The starting design is a 72-residue minibinder that lays two helices against a helical face of its target, the SPX domain of the rice (Oryza sativa subsp. indica) membrane protein OsI_08463.

Target sequence: VNFGKRLMADQLEEWKEYYINYKMMKKKVKQYVQQTQNGGRNREQVLKEFSRMLDDQIEKIVLFLLQQQGHLASRIEKLGEERALLMEQADASQISELREAYREVGIDLMKLLRFVDMNATGIRKILKKFDKRFGYKFTDYYVS

Starting binder: SKKEELKYYKKARKALEKKYDKISEEIEKLKEEDDDDESTKLKLELLEDSKELIAKAIKLLEKIEDKLEEDN

Co-folded model of the target and the binder:
Amino acid sequence: VNFGKRLMADQLEEWKEYYINYKMMKKKVKQYVQQTQNGGRNREQVLKEFSRMLDDQIEKIVLFLLQQQGHLASRIEKLGEERALLMEQADASQISELREAYREVGIDLMKLLRFVDMNATGIRKILKKFDKRFGYKFTDYYVS
Amino acid sequence: SKKEELKYYKKARKALEKKYDKISEEIEKLKEEDDDDESTKLKLELLEDSKELIAKAIKLLEKIEDKLEEDN
């Protein structure tokens, strides 16, 4: 199964707008090849437009990741404070509720881990496609 | 900047590693007290859950750091 289909099948629907738009970027690479071959655009114009489009998506992804990581870090800190209080006067019901809260944060952490992996893979693959068509080393520039 | 973002993530990860170690110490102290009552068992289970969550958070931060460092 190719990456584009895997991304669409596996991405979280609630975070859909924050994933790299891989299908659109692939289409743009094909369009840029046609435009440069037909003499309508020079390579420098294409490079600037491609870089701008990719930068816009990366910025959106990074800001979302920073926000989500911050929210998770705050939730983990709060759970630790609640845990410390319960250690002195443990009530089975209160412990059960806190364990469920830990589980919920753990699920959200796994979602974010997958989000990072899928977006990083998508960025790398689209850079390789562009480099192959235009002979540039964008992959070395953008891969972090 | 990417350099400042990496510094932020490394700092956050190291703080979590310290918390992980502290919780491990709490678990060992509780086991050494040799209290086998239900309250002690519940405390140990909660401490193990917190370690597991912190380990997941550390893994996330390591993944982010690795991706930021790949162009070295």
């Amino acid at each position: 199964v190719n990456f584009g289909k895997r991304l669409m099948a596996d991405q979280l629907e609630e975070w859909k707008e924050y994933y790299i738009n891989y299908k659109m970027m692939k289409k743009k690479v094909k369009q840029y090849v046609q435009q440069t071959q037909n003499g309508g655009r020079n390579r420098e114009q294409v490079l600037k437009e491609f870089s701008r489009m990719l930068d816009d998506q990366i910025e959106k992804i990074v800001l979302f990741l920073l926000q989500q990581q911050g929210h998770l870090a705050s939730r983990i800190e709060k759970l630790g404070e609640e845990r410390a209080l319960l250690m002195e006067q443990a009530d089975a019901s209160q412990i059960s509720e806190l364990r469920e809260a830990y589980r919920e944060v753990g699920i959200d952490l796994m979602k974010l881990l997958r989000f990072v992996d899928m977006n990083a893979t998508g960025i790398r693959k689209i850079l390789k496609k562009f480099d192959k068509r235009f002979g540039y080393k964008f992959t070395d520039y953008y891969v972090s | 900047s990417k350099k400042e973002e990496l510094k932020y993530y490394k700092k956050a990860r190291k703080a979590l590693e310290k918390k992980y170690d502290k919780i491990s110490e709490e678990i060992e102290k509780l086991k050494e007290e040799d209290d086998d009552d239900e309250s002690t068992k519940l405390k140990l289970e909660l401490l193990e859950d917190s370690k597991e969550l912190i380990a997941k958070a550390i893994k996330l931060l390591e993944k982010i750091e690795d991706k930021l460092e790949e162009d070295n």

The binder's second helix supplies most of the interface. Its L46 and L53 settle into largely hydrophobic patches around target Y102, while its E45 and D49 form salt bridges with target R99. From the first helix, binder Y8 hydrogen-bonds to target Q69, and binder K19 pairs with target E77.

All structures and binding changes here are computed predictions, and none has been checked by measurement. Each mutant makes one substitution in the running best, which at first is the starting design.

## Mutant 1: position 46

What happens with L to Y at position 46, in the binder's second helix?

Result: Predicted binding is reduced. Binder L46 nestles among target R83, M87, I95, L98 and Y102, whereas the tyrosine mutant cannot be placed reliably on the target. A larger ring with a polar tip probably fits this pocket less well than leucine.

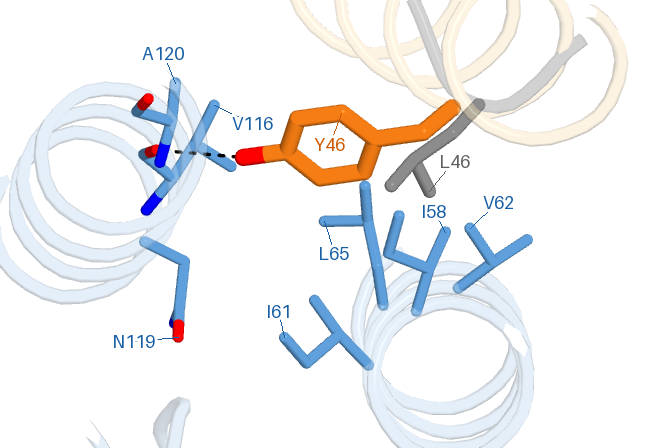
L to Y at position 46, with the earlier binder overlaid on the new pose, the old side chain in gray, the new in orange, and target residues including I61, L65 and V116 in blue. Throughout, dashed lines are the polar contacts of just the one model drawn; some don't hold up in repeat predictions, and the text doesn't count them.

## Mutant 2: position 45

How does E to W at position 45, one residue earlier, fare?

Result: This mutant is predicted to bind worse. The salt bridge from binder E45 to target R99 needs a negative charge that tryptophan lacks, and no dependable binding arrangement emerges. Lost charge pairing is a likely cause, perhaps compounded by bulk.

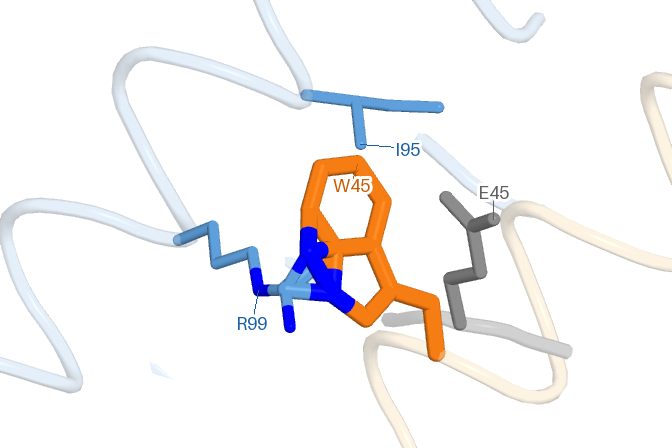
E to W at position 45, beside target I95 and R99.

## Mutant 3: position 56

What does K to Y at position 56 do, midway along the second helix?

Result: Predicted binding is essentially unchanged. Binder K56 only grazes target G106, L109, M110 and L113. Tyrosine rests against target M110, but that contact apparently adds little, and the starting design remains the running best.

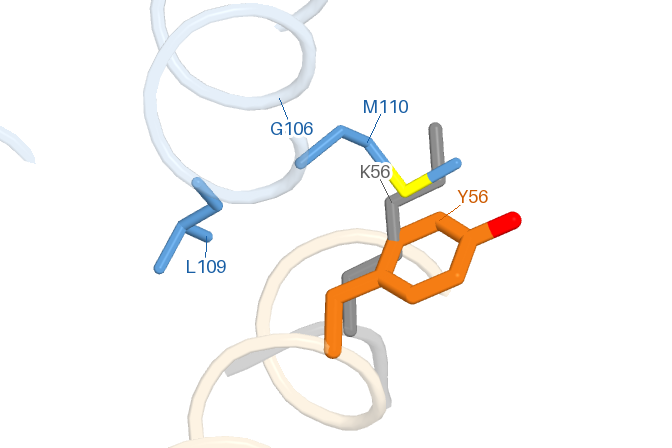
K to Y at position 56, with target G106, L109 and M110.

## Mutant 4: position 26

Does E to D at position 26, in the first helix, make a difference?

Result: Predicted binding is improved. Binder E26 just brushes target R83, and aspartate, with the same charge on a shorter side chain, has no lasting contact with the target. The contacts do not explain the gain. D26 is carried forward in the new running best.

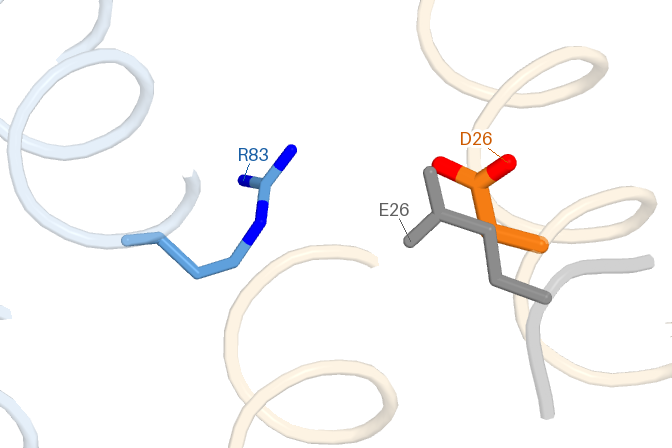
E to D at position 26, shown with target R83.

## Mutant 5: position 53

What follows from L to D at position 53, in the second helix?

Result: Predicted binding is much weaker. Binder L53 lies against target I76, Y102, V105 and L109, and with aspartate the modelled complex becomes uncertain. Burying a charge among these mostly nonpolar side chains would cost it its surrounding water without offering a charged partner, which probably explains the drop.

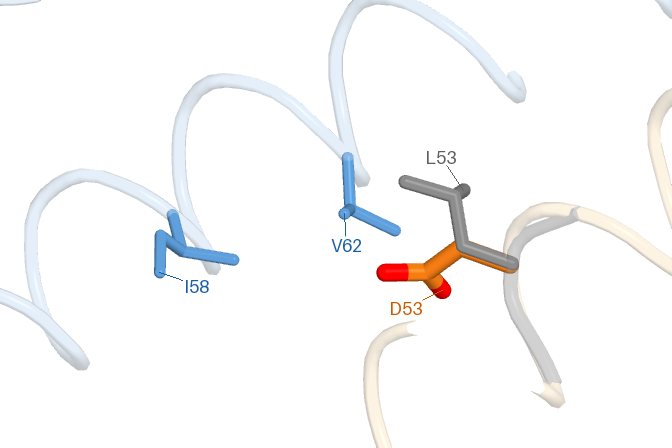
L to D at position 53, with target I58 and V62 and the earlier binder overlaid on the new pose.

## Mutant 6: position 5

How does the binder respond to E to I at position 5, near its N terminus?

Result: Predicted binding stays about the same. Binder E5 skims target V62, and isoleucine skims target L66 instead. A hydrophobic side chain suits those neighbors, but it seems too lightly engaged to matter and is not kept.

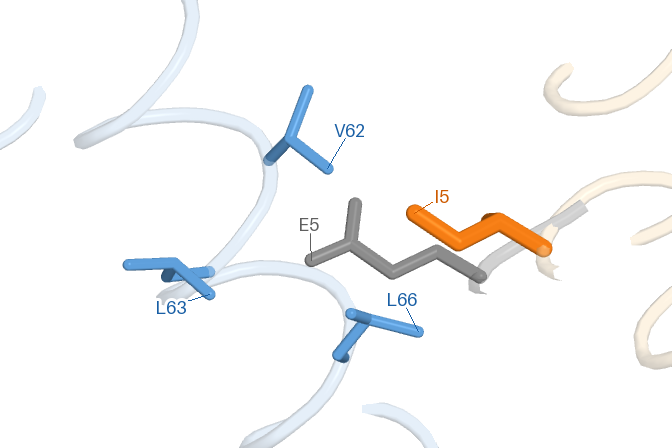
E to I at position 5, with target V62, L63 and L66.

## Mutant 7: position 43

What about K to S at position 43, early in the second helix?

Result: The substitution is expected to hurt badly. Binder K43 lies along target M87 and hydrogen-bonds to its backbone, using both its hydrocarbon stem and its amine tip. Serine is probably too short to do both jobs, though the mutant yields no trustworthy complex to inspect.

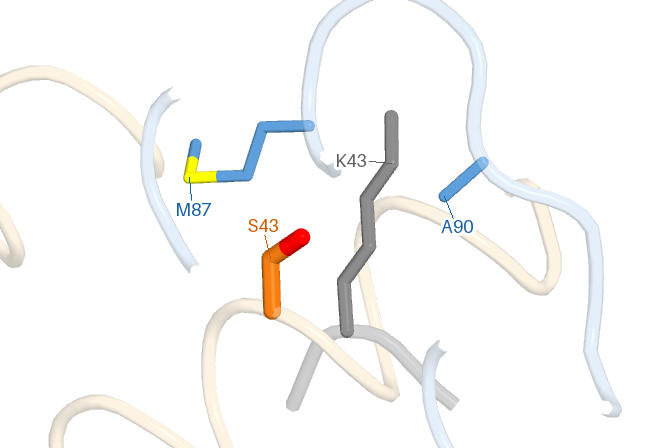
K to S at position 43, with target M87 and A90.

## Mutant 8: position 53

Where does L to F at position 53, which brings in an aromatic ring, lead?

Result: The mutant is predicted to bind far worse. Leucine's fit against target I76, Y102, V105 and L109 gives way to an uncertain placement of the binder. Phenylalanine is hydrophobic too, so the result suggests that this site also limits size or shape.

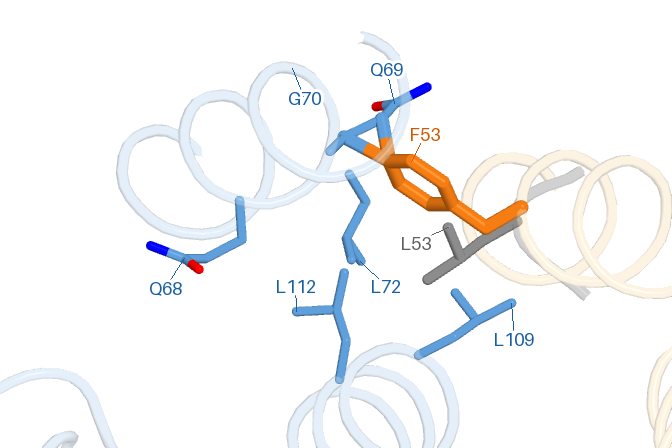
L to F at position 53, with target Q69, L72, L109 and L112 and the earlier binder overlaid on the new pose.

## Mutant 9: position 49

Does D to E at position 49, in the second helix, change anything?

Result: Predicted binding is sharply reduced. Binder D49 forms a salt bridge with target R99, and although glutamate keeps the charge, the mutant has no well-defined position on the target. The extra methylene may put the carboxylate out of register, which would make reach as important as charge here.

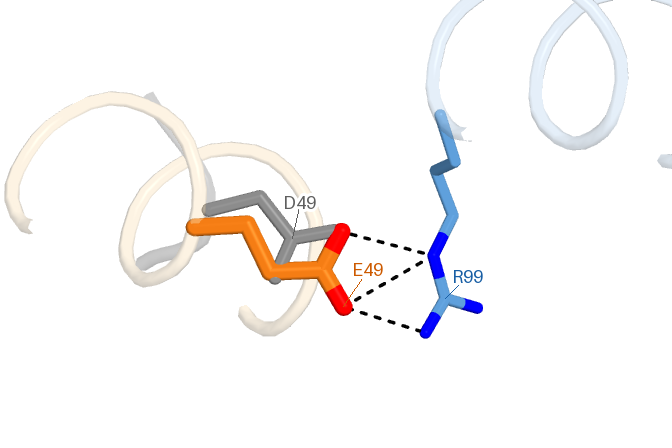
D to E at position 49, shown with target R99.

## Mutant 10: position 2

What comes of K to F at position 2, at the start of the first helix?

Result: There is little change in predicted binding. Binder K2 has no persistent partner, while phenylalanine reaches target I58 and V62. Elsewhere, binder K63 loses its contact with target V116 and its salt bridge to target D117, so gains and losses may cancel. The lysine stays.

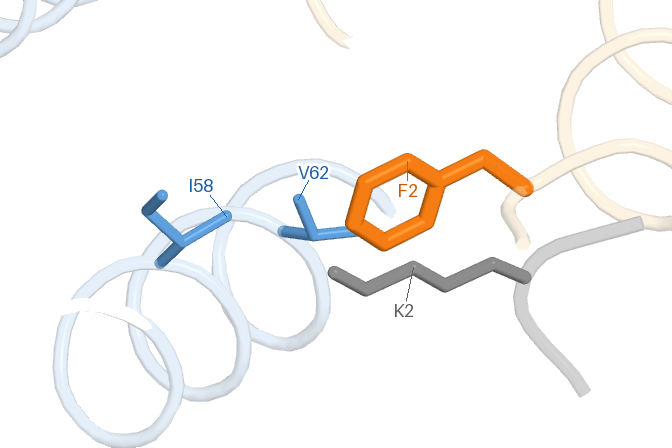
K to F at position 2, beside target I58 and V62.

## Mutant 11: position 47

How does L to E at position 47, in the second helix, play out?

Result: Predicted binding holds roughly level. Binder L47 touches target M87; glutamate keeps that contact and adds a salt bridge to target R83. Meanwhile, binder L46 loses touch with that arginine, and binder Y8 with target L66. The site appears to tolerate charge without a net benefit, and leucine is retained.

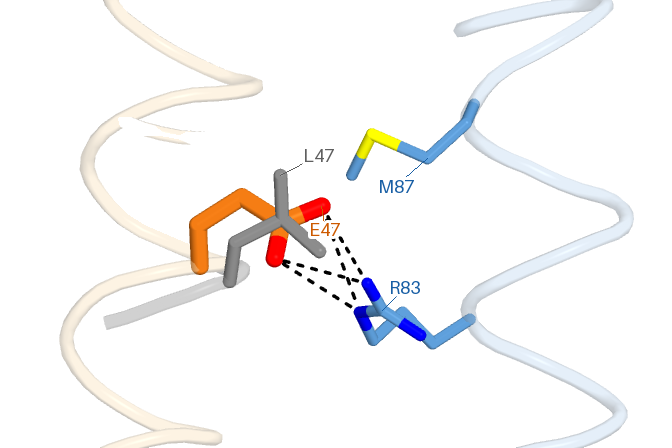
L to E at position 47, with target R83 and M87.

## Mutant 12: position 46

What is the effect of L to G at position 46?

Result: It is predicted to impair binding severely. Glycine has no side chain to fill leucine's place among target R83, M87, I95, L98 and Y102, and no convincing complex forms in the model. An unfilled pocket is the likely reason, and glycine's flexibility may also loosen the helix.

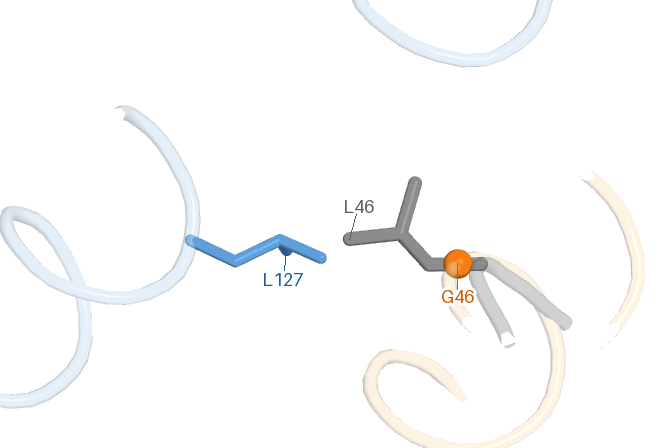
L to G at position 46, with target L127 and the earlier binder overlaid on the new pose.

## Mutant 13: position 67

What happens with K to F at position 67, late in the second helix?

Result: Predicted binding is much stronger. Binder K67 leans only on target A120, whereas phenylalanine sits among target I61, L65, V116, N119, A120 and I123. The ring appears to fill a mostly hydrophobic hollow that charged lysine leaves unused, anchoring this end of the helix. F67 joins D26 in the running best.

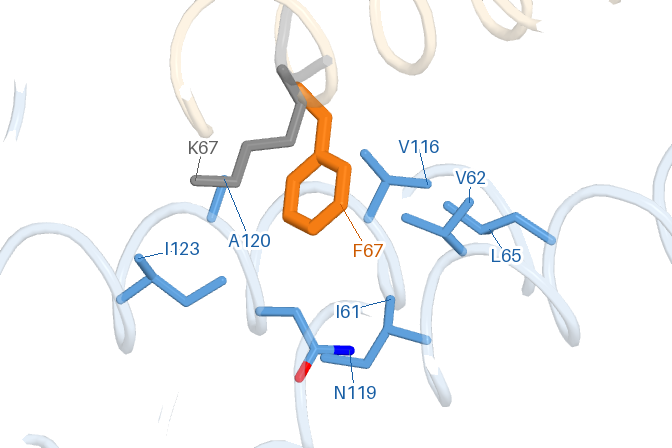
K to F at position 67, with target I61, L65, V116, N119, A120 and I123.

## Mutant 14: position 23

How does I to D at position 23, in the first helix, fare?

Result: Predicted binding is about unchanged. Binder I23 rests against target R83, and aspartate forms a salt bridge with it instead, while binder S50 loses its hydrogen bond to the same arginine. This looks like an even trade, and it is not carried forward.

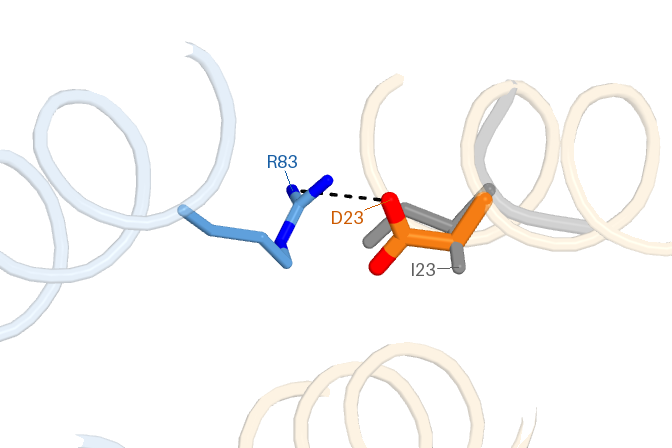
I to D at position 23, beside target R83.

## Mutant 15: position 72

Does N to S at position 72, the binder's C-terminal residue, matter?

Result: The mutant is predicted to bind about as well as the running best. Binder N72 makes a backbone-to-backbone hydrogen bond with target Y142; serine instead touches and hydrogen-bonds to target R124. This terminal loop seems able to swap partners at little cost, and asparagine stays.

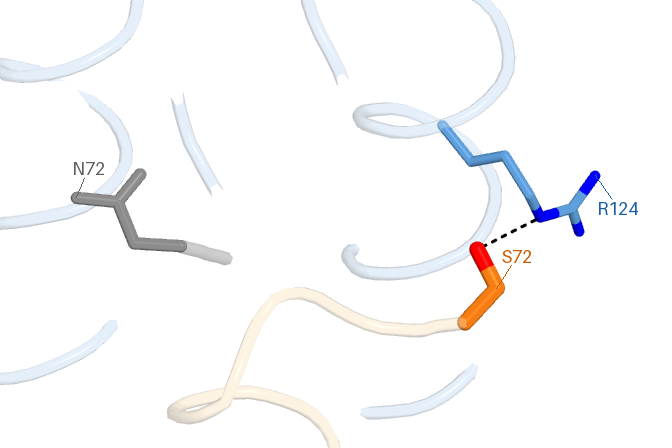
N to S at position 72, with target R124 and the earlier binder overlaid on the new pose.

## Mutant 16: position 5

What does E to M at position 5 do in the first helix?

Result: Predicted binding hardly moves. Methionine makes fuller contact with target V62, which glutamate only grazes, but binder Y8 loses its hold on target L66 and Q69, hydrogen bond included. One change may offset the other, and the running best stands.

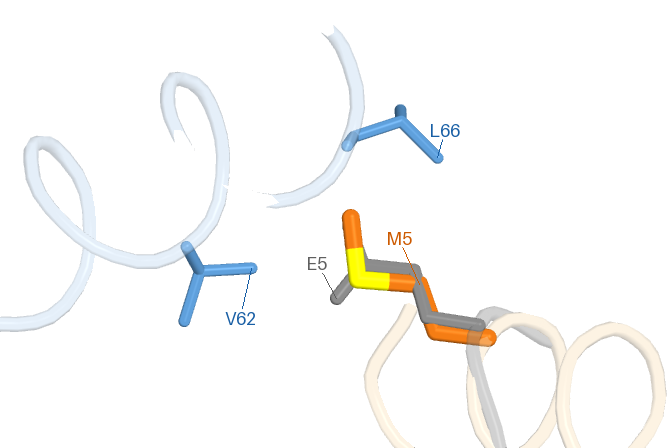
E to M at position 5, with target V62 and L66.

## Mutant 17: position 45

What about E to G at position 45, in the second helix?

Result: This substitution is expected to hurt. Binder E45 lies against target R99 and pairs with its charge, while glycine offers only a backbone hydrogen bond to it. The salt bridge from binder K19 to target E77 also disappears. Together with the tryptophan mutant, this suggests that the acidic side chain is worth keeping.

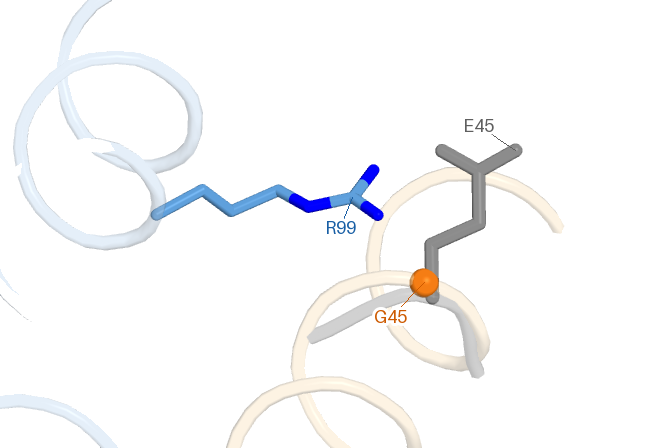
E to G at position 45, beside target R99.

## Mutant 18: position 46

How does the binder respond to L to T at position 46?

Result: Predicted binding is greatly reduced. With leucine gone from the pocket lined by target R83, M87, I95, L98 and Y102, the binder's placement is again unreliable. Threonine is shorter and more polar. Since tyrosine and glycine also fall short, the pocket seems to favor both leucine's size and its nonpolar character.

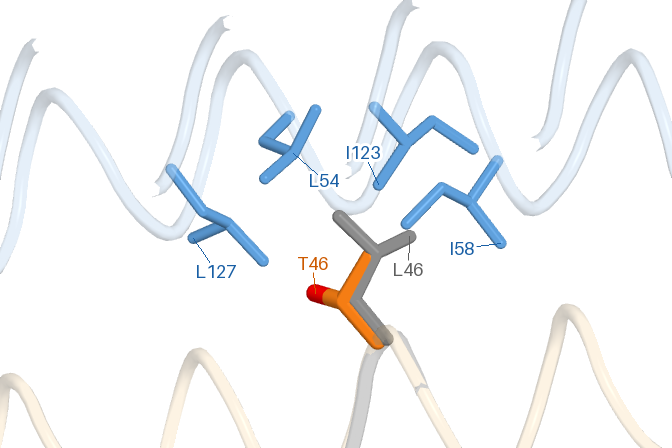
L to T at position 46, with target L54, I58, I123 and L127 and the earlier binder overlaid on the new pose.

## Mutant 19: position 53

What follows from L to V at position 53?

Result: The mutant is predicted to bind better. In the running best, binder L53 meets target Y102, V105 and L109. Valine keeps target Y102 and V105 and reaches target I76, while binder K56 takes up contact with target L109. A smaller nonpolar side chain may let the helix seat more comfortably, consistent with the weak predictions for bulky phenylalanine and charged aspartate. V53 is kept.

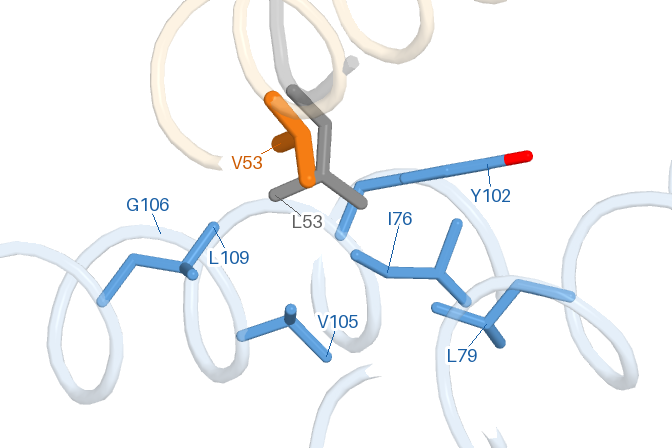
L to V at position 53, with target I76, Y102, V105 and L109.

## What this target wants

The best design overall combines E to D at position 26, K to F at position 67 and L to V at position 53. It is predicted to bind far better than the starting design, and its interface is modelled with confidence.

Final binder: SKKEELKYYKKARKALEKKYDKISEDIEKLKEEDDDDESTKLKLELLEDSKEVIAKAIKLLEKIEDFLEEDN

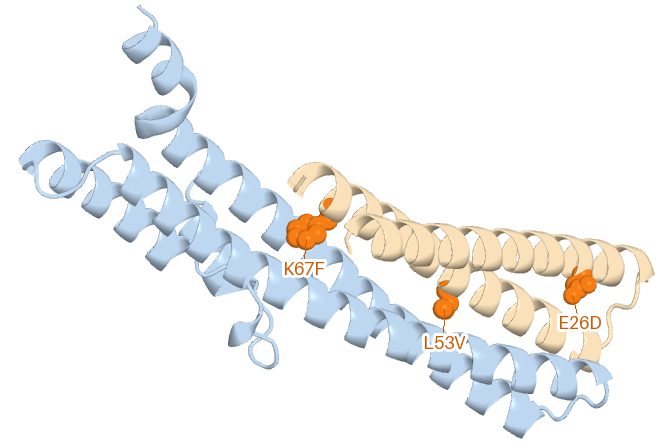
The whole final complex, with the target in pale blue, the binder in pale orange, and the side chains that differ from the start as orange spheres.

The predictions favor well-sized hydrophobic anchors along the binder's second helix. Leucine at position 46 suits the pocket around target M87, I95 and L98. Compact valine at position 53 suits target I76, Y102 and V105. Phenylalanine at position 67, which gives the largest predicted gain, suits the hollow around target I61, L65 and I123.

Around binder L46, they favor keeping the polar residues as they are: binder E45 and D49 for target R99, and binder K43 for the backbone of target M87. Aspartate is also preferred to glutamate at binder position 26, for reasons the contacts do not reveal.

The substitutions to avoid in the binder, by these predictions, are an acid or a large ring at position 53, a bulkier, smaller or more polar residue at 46, loss of the acid at 45, a longer acid at 49, and a short serine at 43. Those tried at positions 2, 5, 23, 47, 56 and 72 leave predicted binding about level, even when they add a salt bridge or a hydrophobic contact.